# A nanobody against the chain ends of Spx

A glutamate just short of the C-terminus is the landmark of this site on Spx, a regulatory protein from Bacillota. It ends the last helix and offers a binder both a charged side chain and an accessible backbone. Beside it, the target's N-terminus and neighbouring strands form a largely hydrophobic patch.

Target sequence: MNFLFVEYPKCSTCQKAKKWLDAHGVSYDSRSIVEQNPSAAELKEWVARSGLPLKRFFNTSGRKYQALGLKDRLPQMSEAEQLELLATDGMLVKRPLLVGSGLVLAGFREKEWEAALEG

Starting nanobody: DVQLVESGGGSVQAGGSLRLSCAASGKLPDNYAYGWFRQAPGKEREGVAAGRVGKDRTYYADSVKGRFTVSLDNAENTVYLQMNSLKPEDTALYYCAAGRWIALLALRPETYDYWGQGTQVTVSS

Backbone model:
Amino acid sequence: MNFLFVEYPKCSTCQKAKKWLDAHGVSYDSRSIVEQNPSAAELKEWVARSGLPLKRFFNTSGRKYQALGLKDRLPQMSEAEQLELLATDGMLVKRPLLVGSGLVLAGFREKEWEAALEG
Amino acid sequence: DVQLVESGGGSVQAGGSLRLSCAASGKLPDNYAYGWFRQAPGKEREGVAAGRVGKDRTYYADSVKGRFTVSLDNAENTVYLQMNSLKPEDTALYYCAAGRWIALLALRPETYDYWGQGTQVTVSS
């Protein structure tokens, strides 16, 4: 299986995750979360495939997330509205994402990635 | 490319045992899964058992836990499925499969790249 690795190349967490993937022999293609940002339709499917809450797909430590006050706004928005918001700007989207058939991981959490991929 | 050839299928009375074999064309890499899947008429293909090459990691469908054992003989490049206490509902075409190990998807057929042609197992009451 070959994964899609959605990253911001300047992000140190993405670089760490890429090194982790390489060290574990995981095959993937890279995609820029800024230049080729995810669409609302892609994010809807990836959220469903992940089994994670939609909030996990927001870059909550990012400057734009904080400037827009999203911590207080998201609970008042529908899921569809949140997905459309994420699709407006890749810098709002949590990175990295690892997208495969039947498996989506959001944000690099080494223990979660090891449990999902290695067991 | 890996080629897989199953053998050992047949007919058996309920309560009986069968051992399926799956000869692989070469050594499976350490990051591979080896697995068994089955499909009964009118049903979807389902994962039965899977293991990781080179590690003591195996997963079983709930319906076969305690009755079936999957294993790999590295020296012979052969995957086995020991099936004990067979029931009529175990009747199916059994497939050997190999692909990249992904722990959460070990019993999901869509993550396996290489498949055998299948061997029939029929369990009569």
């Amino acid at each position: 299986m070959n994964f899609l690795f959605v990253e911001y190349p300047k992000c140190s967490t993405c670089q760490k995750a890429k090194k982790w993937l390489d060290a574990h022999g995981v095959s993937y293609d890279s995609r820029s979360i800024v230049e080729q940002n995810p669409s609302a339709a892609e994010l809807k499917e990836w959220v469903a495939r992940s089994g994670l809450p939609l909030k996990r797909f927001f870059n909550t430590s990012g400057r734009k997330y904080q400037a827009l006050g999203l911590k207080d706004r998201l609970p008042q928005m529908s899921e569809a509205e949140q997905l459309e918001l994420l699709a407006t700007d890749g810098m709002l989207v949590k990175r990295p994402l690892l997208v495969g058939s039947g498996l989506v991981l959001a944000g690099f959490r080494e223990k979660e990635w090891e449990a999902a991929l290695e067991g | 490319d890996v080629q897989l050839v199953e053998s050992g299928g047949g007919s058996v009375q309920a309560g009986g045992s069968l051992r399926l074999s799956c000869a692989a064309s070469g050594k499976l890499p350490d990051n591979y899964a080896y697995g068994w899947f089955r499909q009964a008429p009118g049903k979807e293909r389902e994962g039965v058992a899977a293991g990781r090459v080179g590690k003591d990691r195996t997963y079983y469908a709930d319906s076969v836990k305690g009755r079936f054992t999957v294993s790999l003989d590295n020296a012979e490049n052969t995957v086995y499925l020991q099936m004990n206490s067979l029931k009529p509902e175990d009747t199916a075409l059994y497939y050997c499969a190999a692909g990249r190990w992904i722990a959460l998807l070990a019993l999901r057929p869509e993550t396996y790249d290489y498949w055998g042609q299948g061997t029939q197992v029929t369990v009569s009451s």

All structures and binding effects here are model predictions, and experiments might show something different. Residues are numbered sequentially along each chain, without an antibody numbering scheme.

In the starting design, Arg52 of CDR2 and Trp101 of CDR3 converge on that glutamate, target Glu118. The CDR3 backbone at Ala103 and Leu104 hydrogen bonds to the helix end, while binder Ile102, Leu105 and Thr111 gather around target Met1. Each trial mutates the parent, meaning the best design so far, and is judged against it.

## The end of the C-terminal helix

Trial 1 makes A103P in CDR3, and computed binding goes down sharply. In the parent, the backbone of binder Ala103 hydrogen bonds to that of target Ala116 and Leu117, whereas the mutant cannot be placed reliably on the target. A helix end leaves carbonyls looking for donors, and proline has no amide hydrogen to give, which is the likely problem.

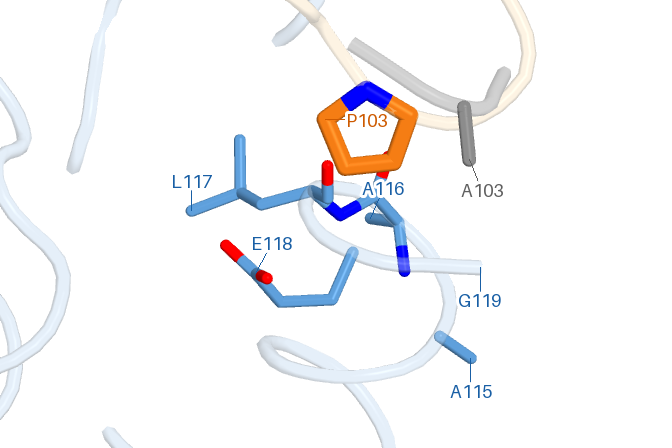
A103P is laid onto the parent's pose, with the old side chain in gray, the new one in orange and target Ala115 to Gly119 in blue. Here and below, any dashes link polar atoms that lie close in one sampled model; the text counts only contacts that most of the models share.

With L104Y in trial 2, computed binding falls a long way. Binder Leu104 rests against target Ala116 and also bonds to it backbone to backbone, but the tyrosine variant has no trustworthy pose. Tyrosine could make the same backbone bond, so I suspect that its broad, rigid ring fits poorly beside the helix.

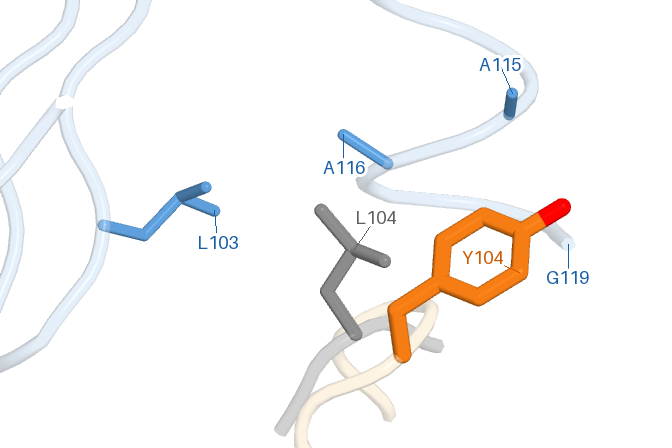
L104Y is superposed on the parent's pose near target Leu103, Ala115, Ala116 and Gly119.

Trial 3, R52N in CDR2, sends computed binding far down. Binder Arg52 forms a salt bridge with target Glu118 and hydrogen bonds to its backbone. Asparagine is neutral and much shorter, so it presumably supplies neither the charge nor the reach, and no convincing complex emerges.

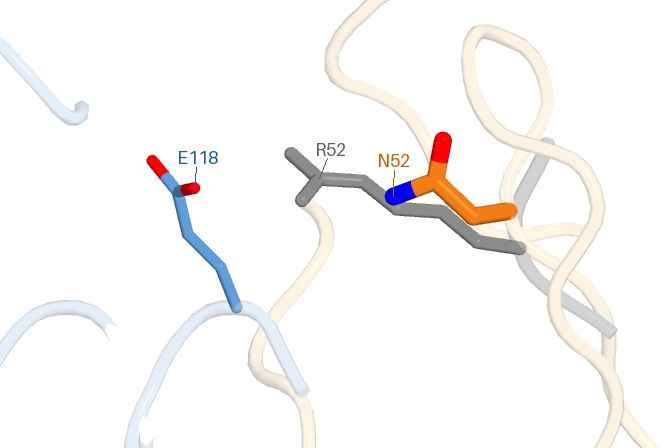
R52N is shown beside target Glu118.

## The hydrophobic patch and its rim

Computed binding goes down steeply in trial 4, with L105G. The parent's CDR3 leucine lies across target Met1, Gly102 and Leu103, and without it the nanobody's position becomes uncertain. Glycine removes that nonpolar cover and also loosens the loop, and either effect could account for the loss.

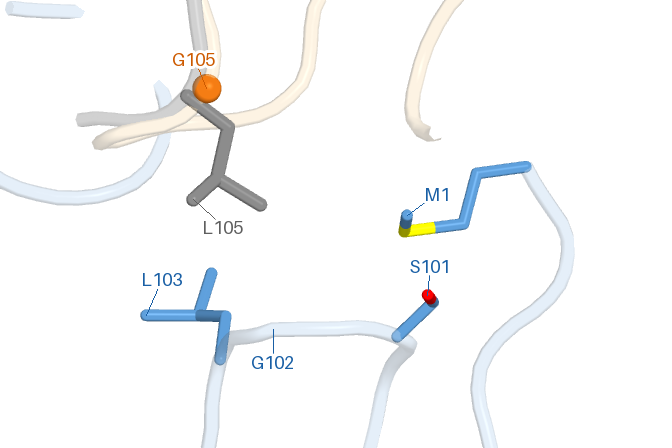
L105G is laid onto the parent's pose against target Met1, Ser101, Gly102 and Leu103.

In trial 5, W101F brings a large drop in computed binding. Binder Trp101 leans on target Glu118 and hydrogen bonds to its backbone, while the mutant finds no dependable pose. Phenylalanine is still aromatic, but it is smaller and lacks the indole NH, which suggests that a ring alone is not enough here.

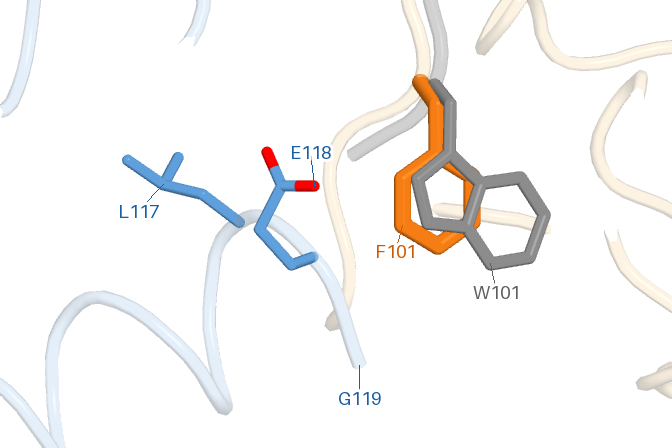
W101F is overlaid on the parent's pose next to target Leu117, Glu118 and Gly119.

Trial 6 makes L105I and leaves computed binding essentially level. The isoleucine keeps target Met1 but lets go of target Gly102 and Leu103. Meanwhile binder Leu104 picks up target Leu103, and binder Glu110 meets target Ser101. The neighbours seem to make up for what the differently branched side chain gives away. The starting design remains the parent.

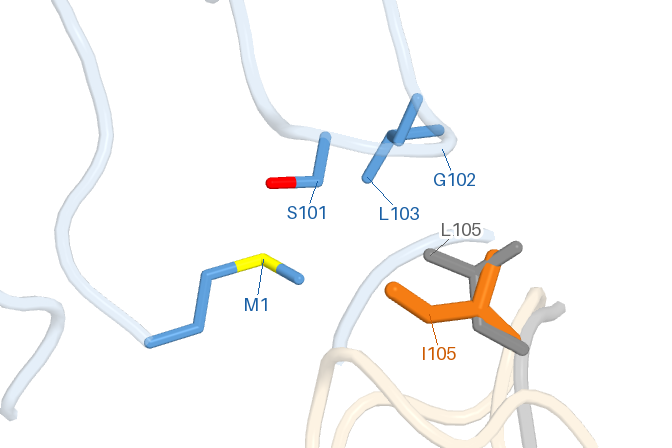
L105I is shown with target Met1, Ser101, Gly102 and Leu103.

R100Y, in trial 7, takes computed binding down. Binder Arg100 in CDR3 hydrogen bonds to the backbone of target His24 and Gly25, where another helix runs into a loop. A guanidinium on a flexible arm is well suited to such exposed carbonyls. Tyrosine probably cannot reproduce that arrangement, though its pose is too uncertain to say what it does instead.

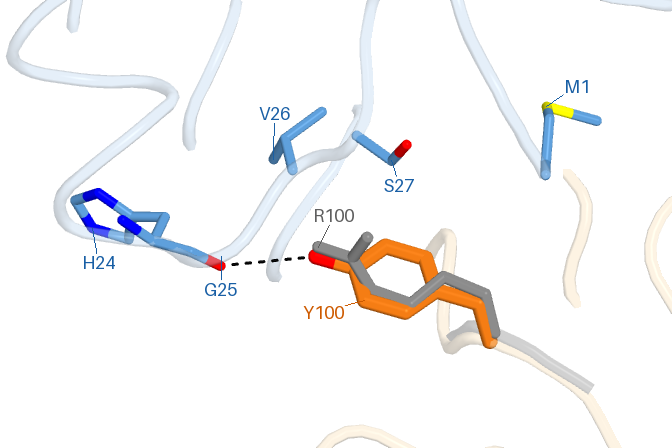
R100Y appears with target Met1 and the stretch from His24 to Ser27.

Trial 8 introduces I102Y, and computed binding goes up. Binder Ile102 touches target Met1, Phe3 and Leu117; the tyrosine keeps Phe3 and Leu117 and trades Met1 for target Val26. Elsewhere, binder Arg108 settles against target Gly102, and binder Arg100 loses its bond to target Gly25. My reading is that the longer, flat side chain better fills the hydrophobic space between the first strand and the last helix. I102Y is carried forward in the new parent.

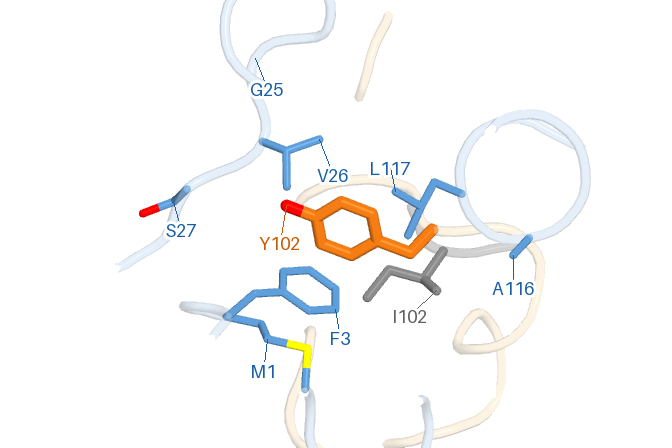
I102Y is shown among target Met1, Phe3, Val26 and Leu117.

## Between the helix and the strands

In trial 9, L104R raises computed binding. Like the leucine, binder Arg104 lies against target Ala116 and keeps the backbone bond to it, but it also reaches target Leu103 on the neighbouring strand. No salt bridge appears, so the benefit may come from arginine's long aliphatic stem, which can cover nonpolar surface while the charged tip stays hydrated. The parent now carries I102Y/L104R.

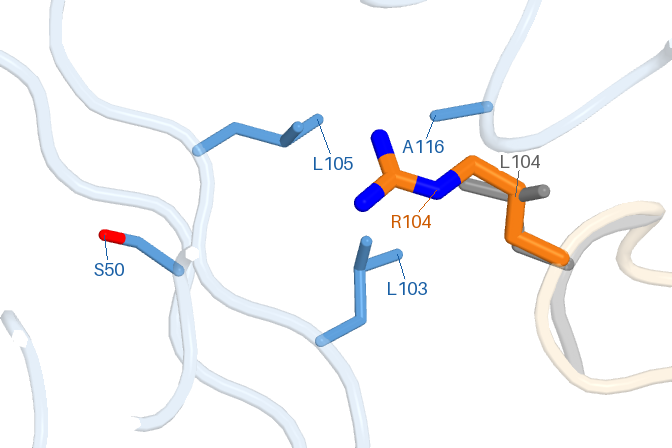
L104R is shown with target Ser50, Leu103, Leu105 and Ala116.

Trial 10 makes R104I, and computed binding goes down heavily. Isoleucine retains the packing against target Leu103 and Ala116 and the backbone bond to Ala116, and binder Glu110 even gains a hydrogen bond to target Ser101. The contacts do not explain this result. Branching close to the backbone might strain the loop in a way that leucine and arginine do not, but that is a guess.

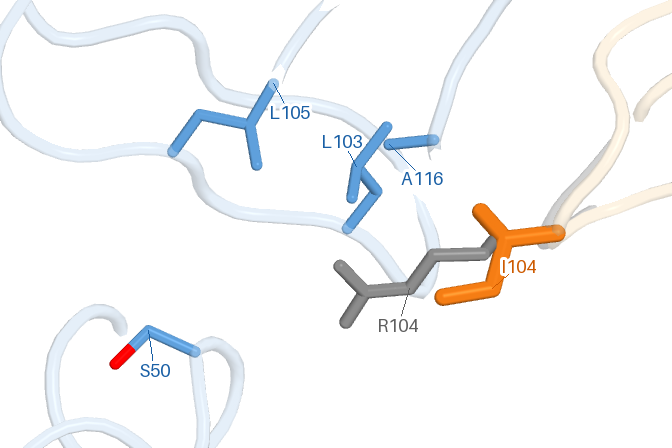
R104I appears beside target Ser50, Leu103, Leu105 and Ala116.

With R104G in trial 11, computed binding ends up far below the parent's. Glycine has no side chain to lay on target Leu103 and Ala116, and the complex is no longer well defined. Taken with the tyrosine and isoleucine results, this suggests that the position favors a substantial but flexible side chain, unbranched at the beta carbon. Binder Arg104 stays.

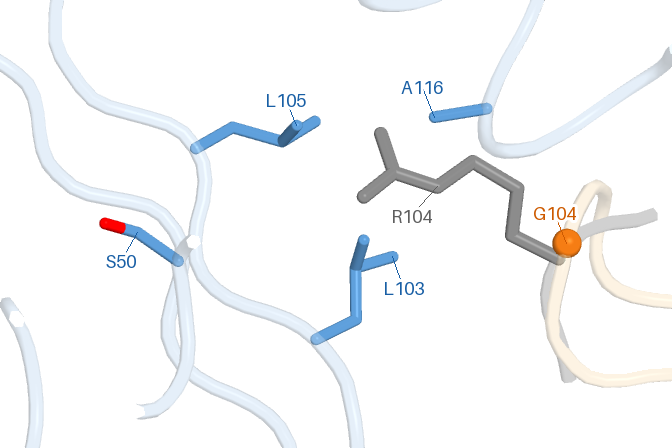
R104G is laid onto the parent's pose near target Ser50, Leu103, Leu105 and Ala116.

Computed binding drops sharply with Y102L in trial 12. In this parent, binder Tyr102 sits against target Phe3 and Leu117, whereas the leucine variant has no reliable placement. Since isoleucine also does less well than tyrosine, hydrophobicity alone seems insufficient, and the ring's shape or reach probably matters.

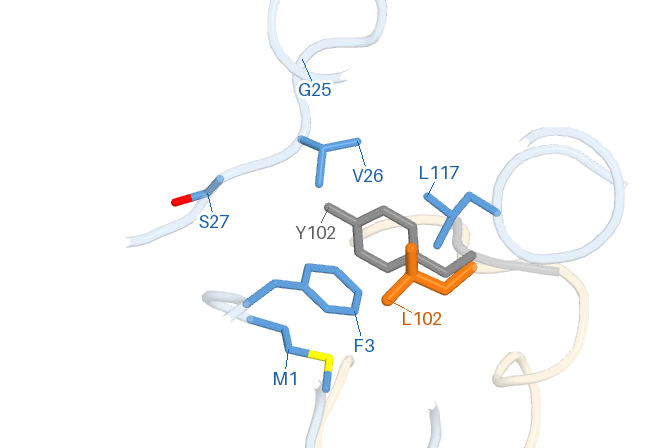
Y102L is superposed on the parent's pose among target Met1, Phe3, Val26 and Leu117.

Trial 13, Y102T, lowers computed binding by a wide margin. Threonine keeps a hydroxyl but is probably much too short to span target Phe3 and Leu117 as the ring does, and no credible pose is found. The parent keeps its tyrosine.

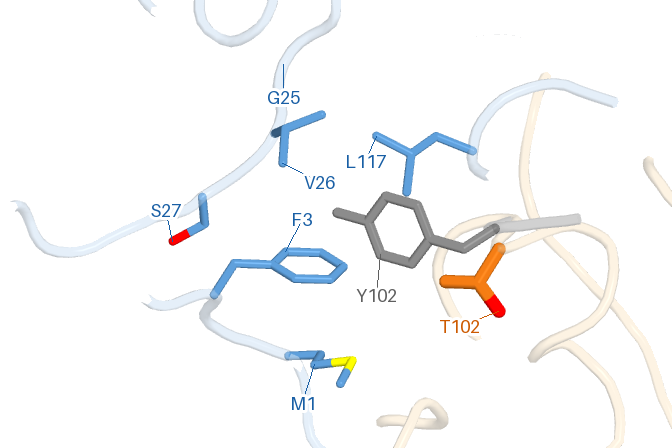
Y102T is overlaid on the parent's pose with target Met1, Phe3, Val26 and Leu117.

## Around the two termini

Trial 14 makes T111W, further along CDR3, and computed binding goes up strongly. Binder Thr111 touches only target Met1. Tryptophan spreads over target Met1, Asn2, Phe3, Gly100 and Ser101, and hydrogen bonds to the Ser101 backbone. The indole seems to suit this spot because it is wide enough to bridge the N-terminus and the adjacent turn, and carries a donor as well.

The surroundings adjust too. Binder Arg108 gains a hydrogen bond to target Ser101, binder Glu110 meets target Met1, and binder Trp101 recovers packing against target Glu118 that had lapsed in the parent. Binder Leu105 leaves target Met1, and binder Arg57 loses a bond to the backbone of target Gly119. The parent becomes I102Y/L104R/T111W.

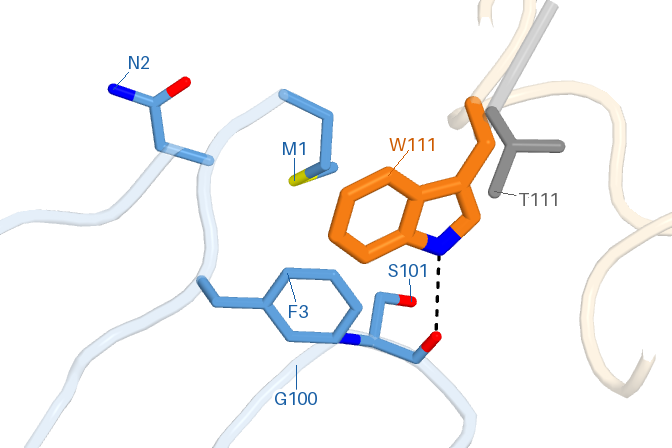
T111W is shown against target Met1, Asn2, Phe3, Gly100 and Ser101.

Trial 15 puts A103P into this parent, and computed binding goes down steeply. This time there is a pose to inspect. Proline touches target Ala116 through Gly119, but the alanine's backbone bond to target Leu117 is gone, as is the one from binder Arg104 to target Ala116. Binder Trp101 also stops packing against target Glu118, although binder Arg57 regains its bond to target Gly119. The added contact apparently cannot pay for disrupting the backbone pairing.

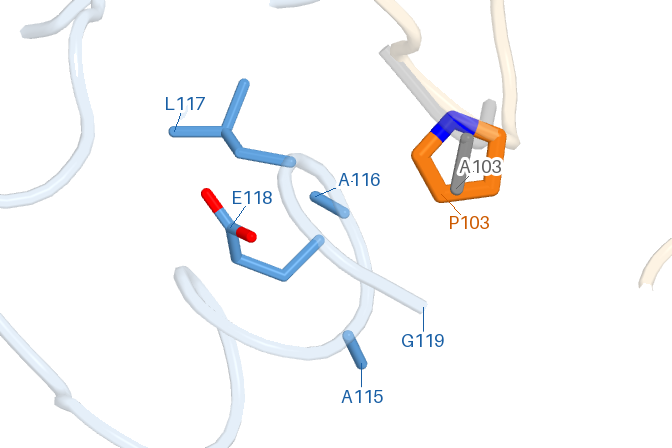
A103P is shown along target Ala115 to Gly119.

W111V, in trial 16, produces a large fall in computed binding. Valine, much like the original threonine in shape, reaches only target Met1. Binder Leu105 returns to that methionine, but binder Glu110 leaves it, and binder Arg108 loses its bond to target Ser101. This reverses much of what came with tryptophan and suggests that a small side chain, polar or not, cannot bridge this surface.

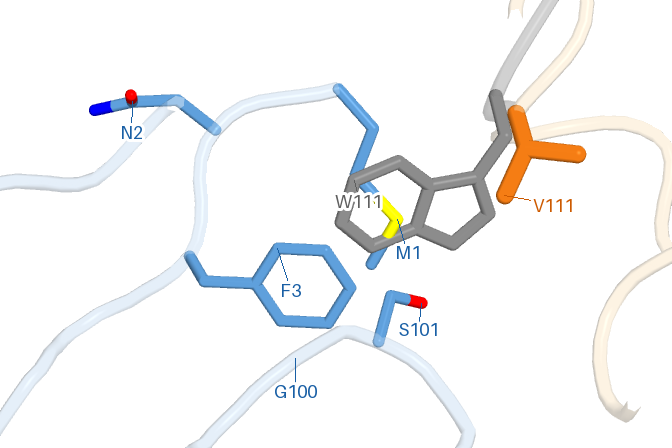
W111V appears with target Met1, Asn2, Phe3, Gly100 and Ser101.

In trial 17, computed binding goes far down with W101N. Where tryptophan both covers target Glu118 and bonds to its backbone, asparagine makes no lasting contact. The parent's salt bridge from binder Arg100 to that glutamate also disappears, and target Ser101 loses its hydrogen bond with binder Arg108 and its packing with binder Trp111. Phenylalanine offers a ring without a donor and asparagine a donor without a ring, so the position probably needs the indole's size and polarity together.

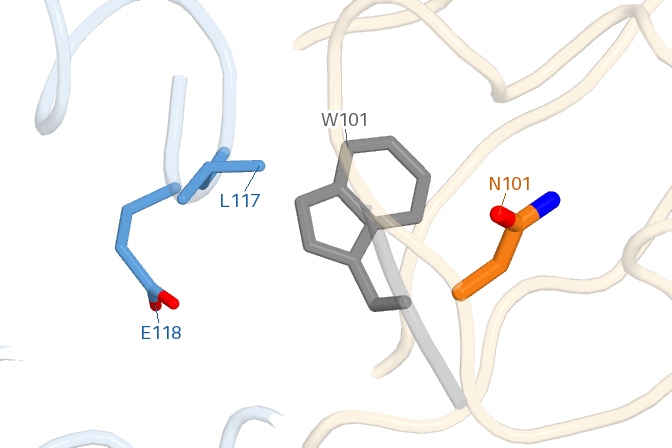
W101N is shown beside target Leu117 and Glu118.

Trial 18 makes W111M, and computed binding declines sharply. Methionine is longer than valine, yet it too contacts only target Met1, which binder Glu110 no longer touches. A flexible hydrophobic chain seems to be no substitute for the indole's flat face and the hydrogen bond to target Ser101.

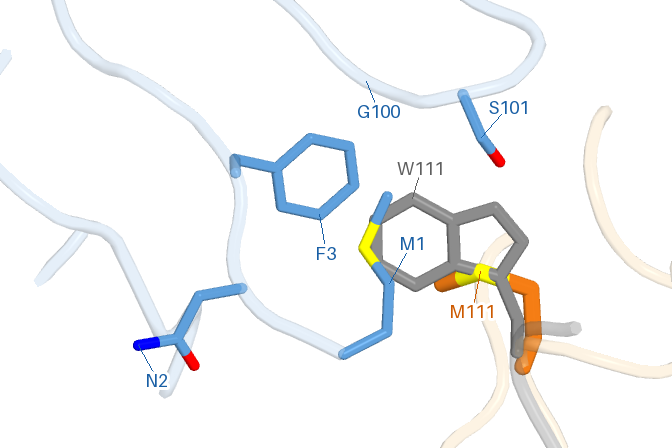
W111M is shown with target Met1, Asn2, Phe3, Gly100 and Ser101.

## The whole interface

The best design is I102Y/L104R/T111W, with computed binding far above that of the starting nanobody and a confidently predicted interface.

Final sequence: DVQLVESGGGSVQAGGSLRLSCAASGKLPDNYAYGWFRQAPGKEREGVAAGRVGKDRTYYADSVKGRFTVSLDNAENTVYLQMNSLKPEDTALYYCAAGRWYARLALRPEWYDYWGQGTQVTVSS

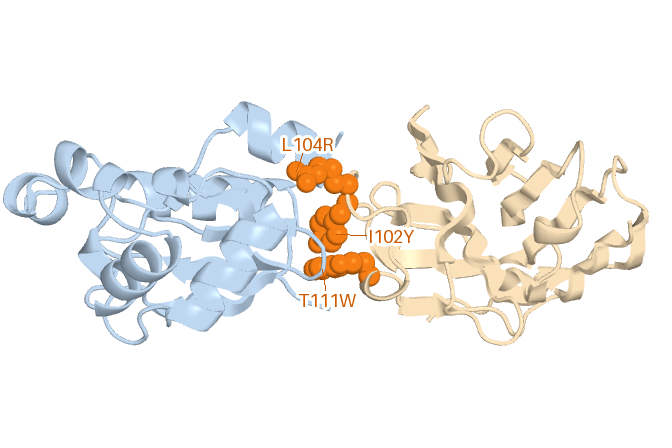
The final complex has the target in pale blue and the binder in pale orange, with the side chains that differ from the start as orange spheres.

The predictions favor a binder that holds the helix end with polar contacts and covers the adjoining patch with large side chains. Around target Glu118, that means arginine at binder position 52 for charge and reach, and tryptophan at 101 for packing and hydrogen bonding. Binder Arg100 links the same glutamate to the backbone of target His24. Binder positions 103 and 104 should keep their backbones free to pair with target Leu117 and Ala116, with arginine the best side chain tried at 104.

On the patch, the predictions prefer tyrosine at binder position 102, against target Phe3, Val26 and Leu117, and an aliphatic residue at binder position 105, where leucine and isoleucine do about equally well. Tryptophan at binder position 111, spanning the target's N-terminus and Ser101 turn, gives the largest computed gain. The binder substitutions to avoid, on this evidence, are proline at 103, glycine at 104 or 105, tyrosine at 100 or 104, isoleucine at 104, and smaller side chains at 52, 101, 102 or 111.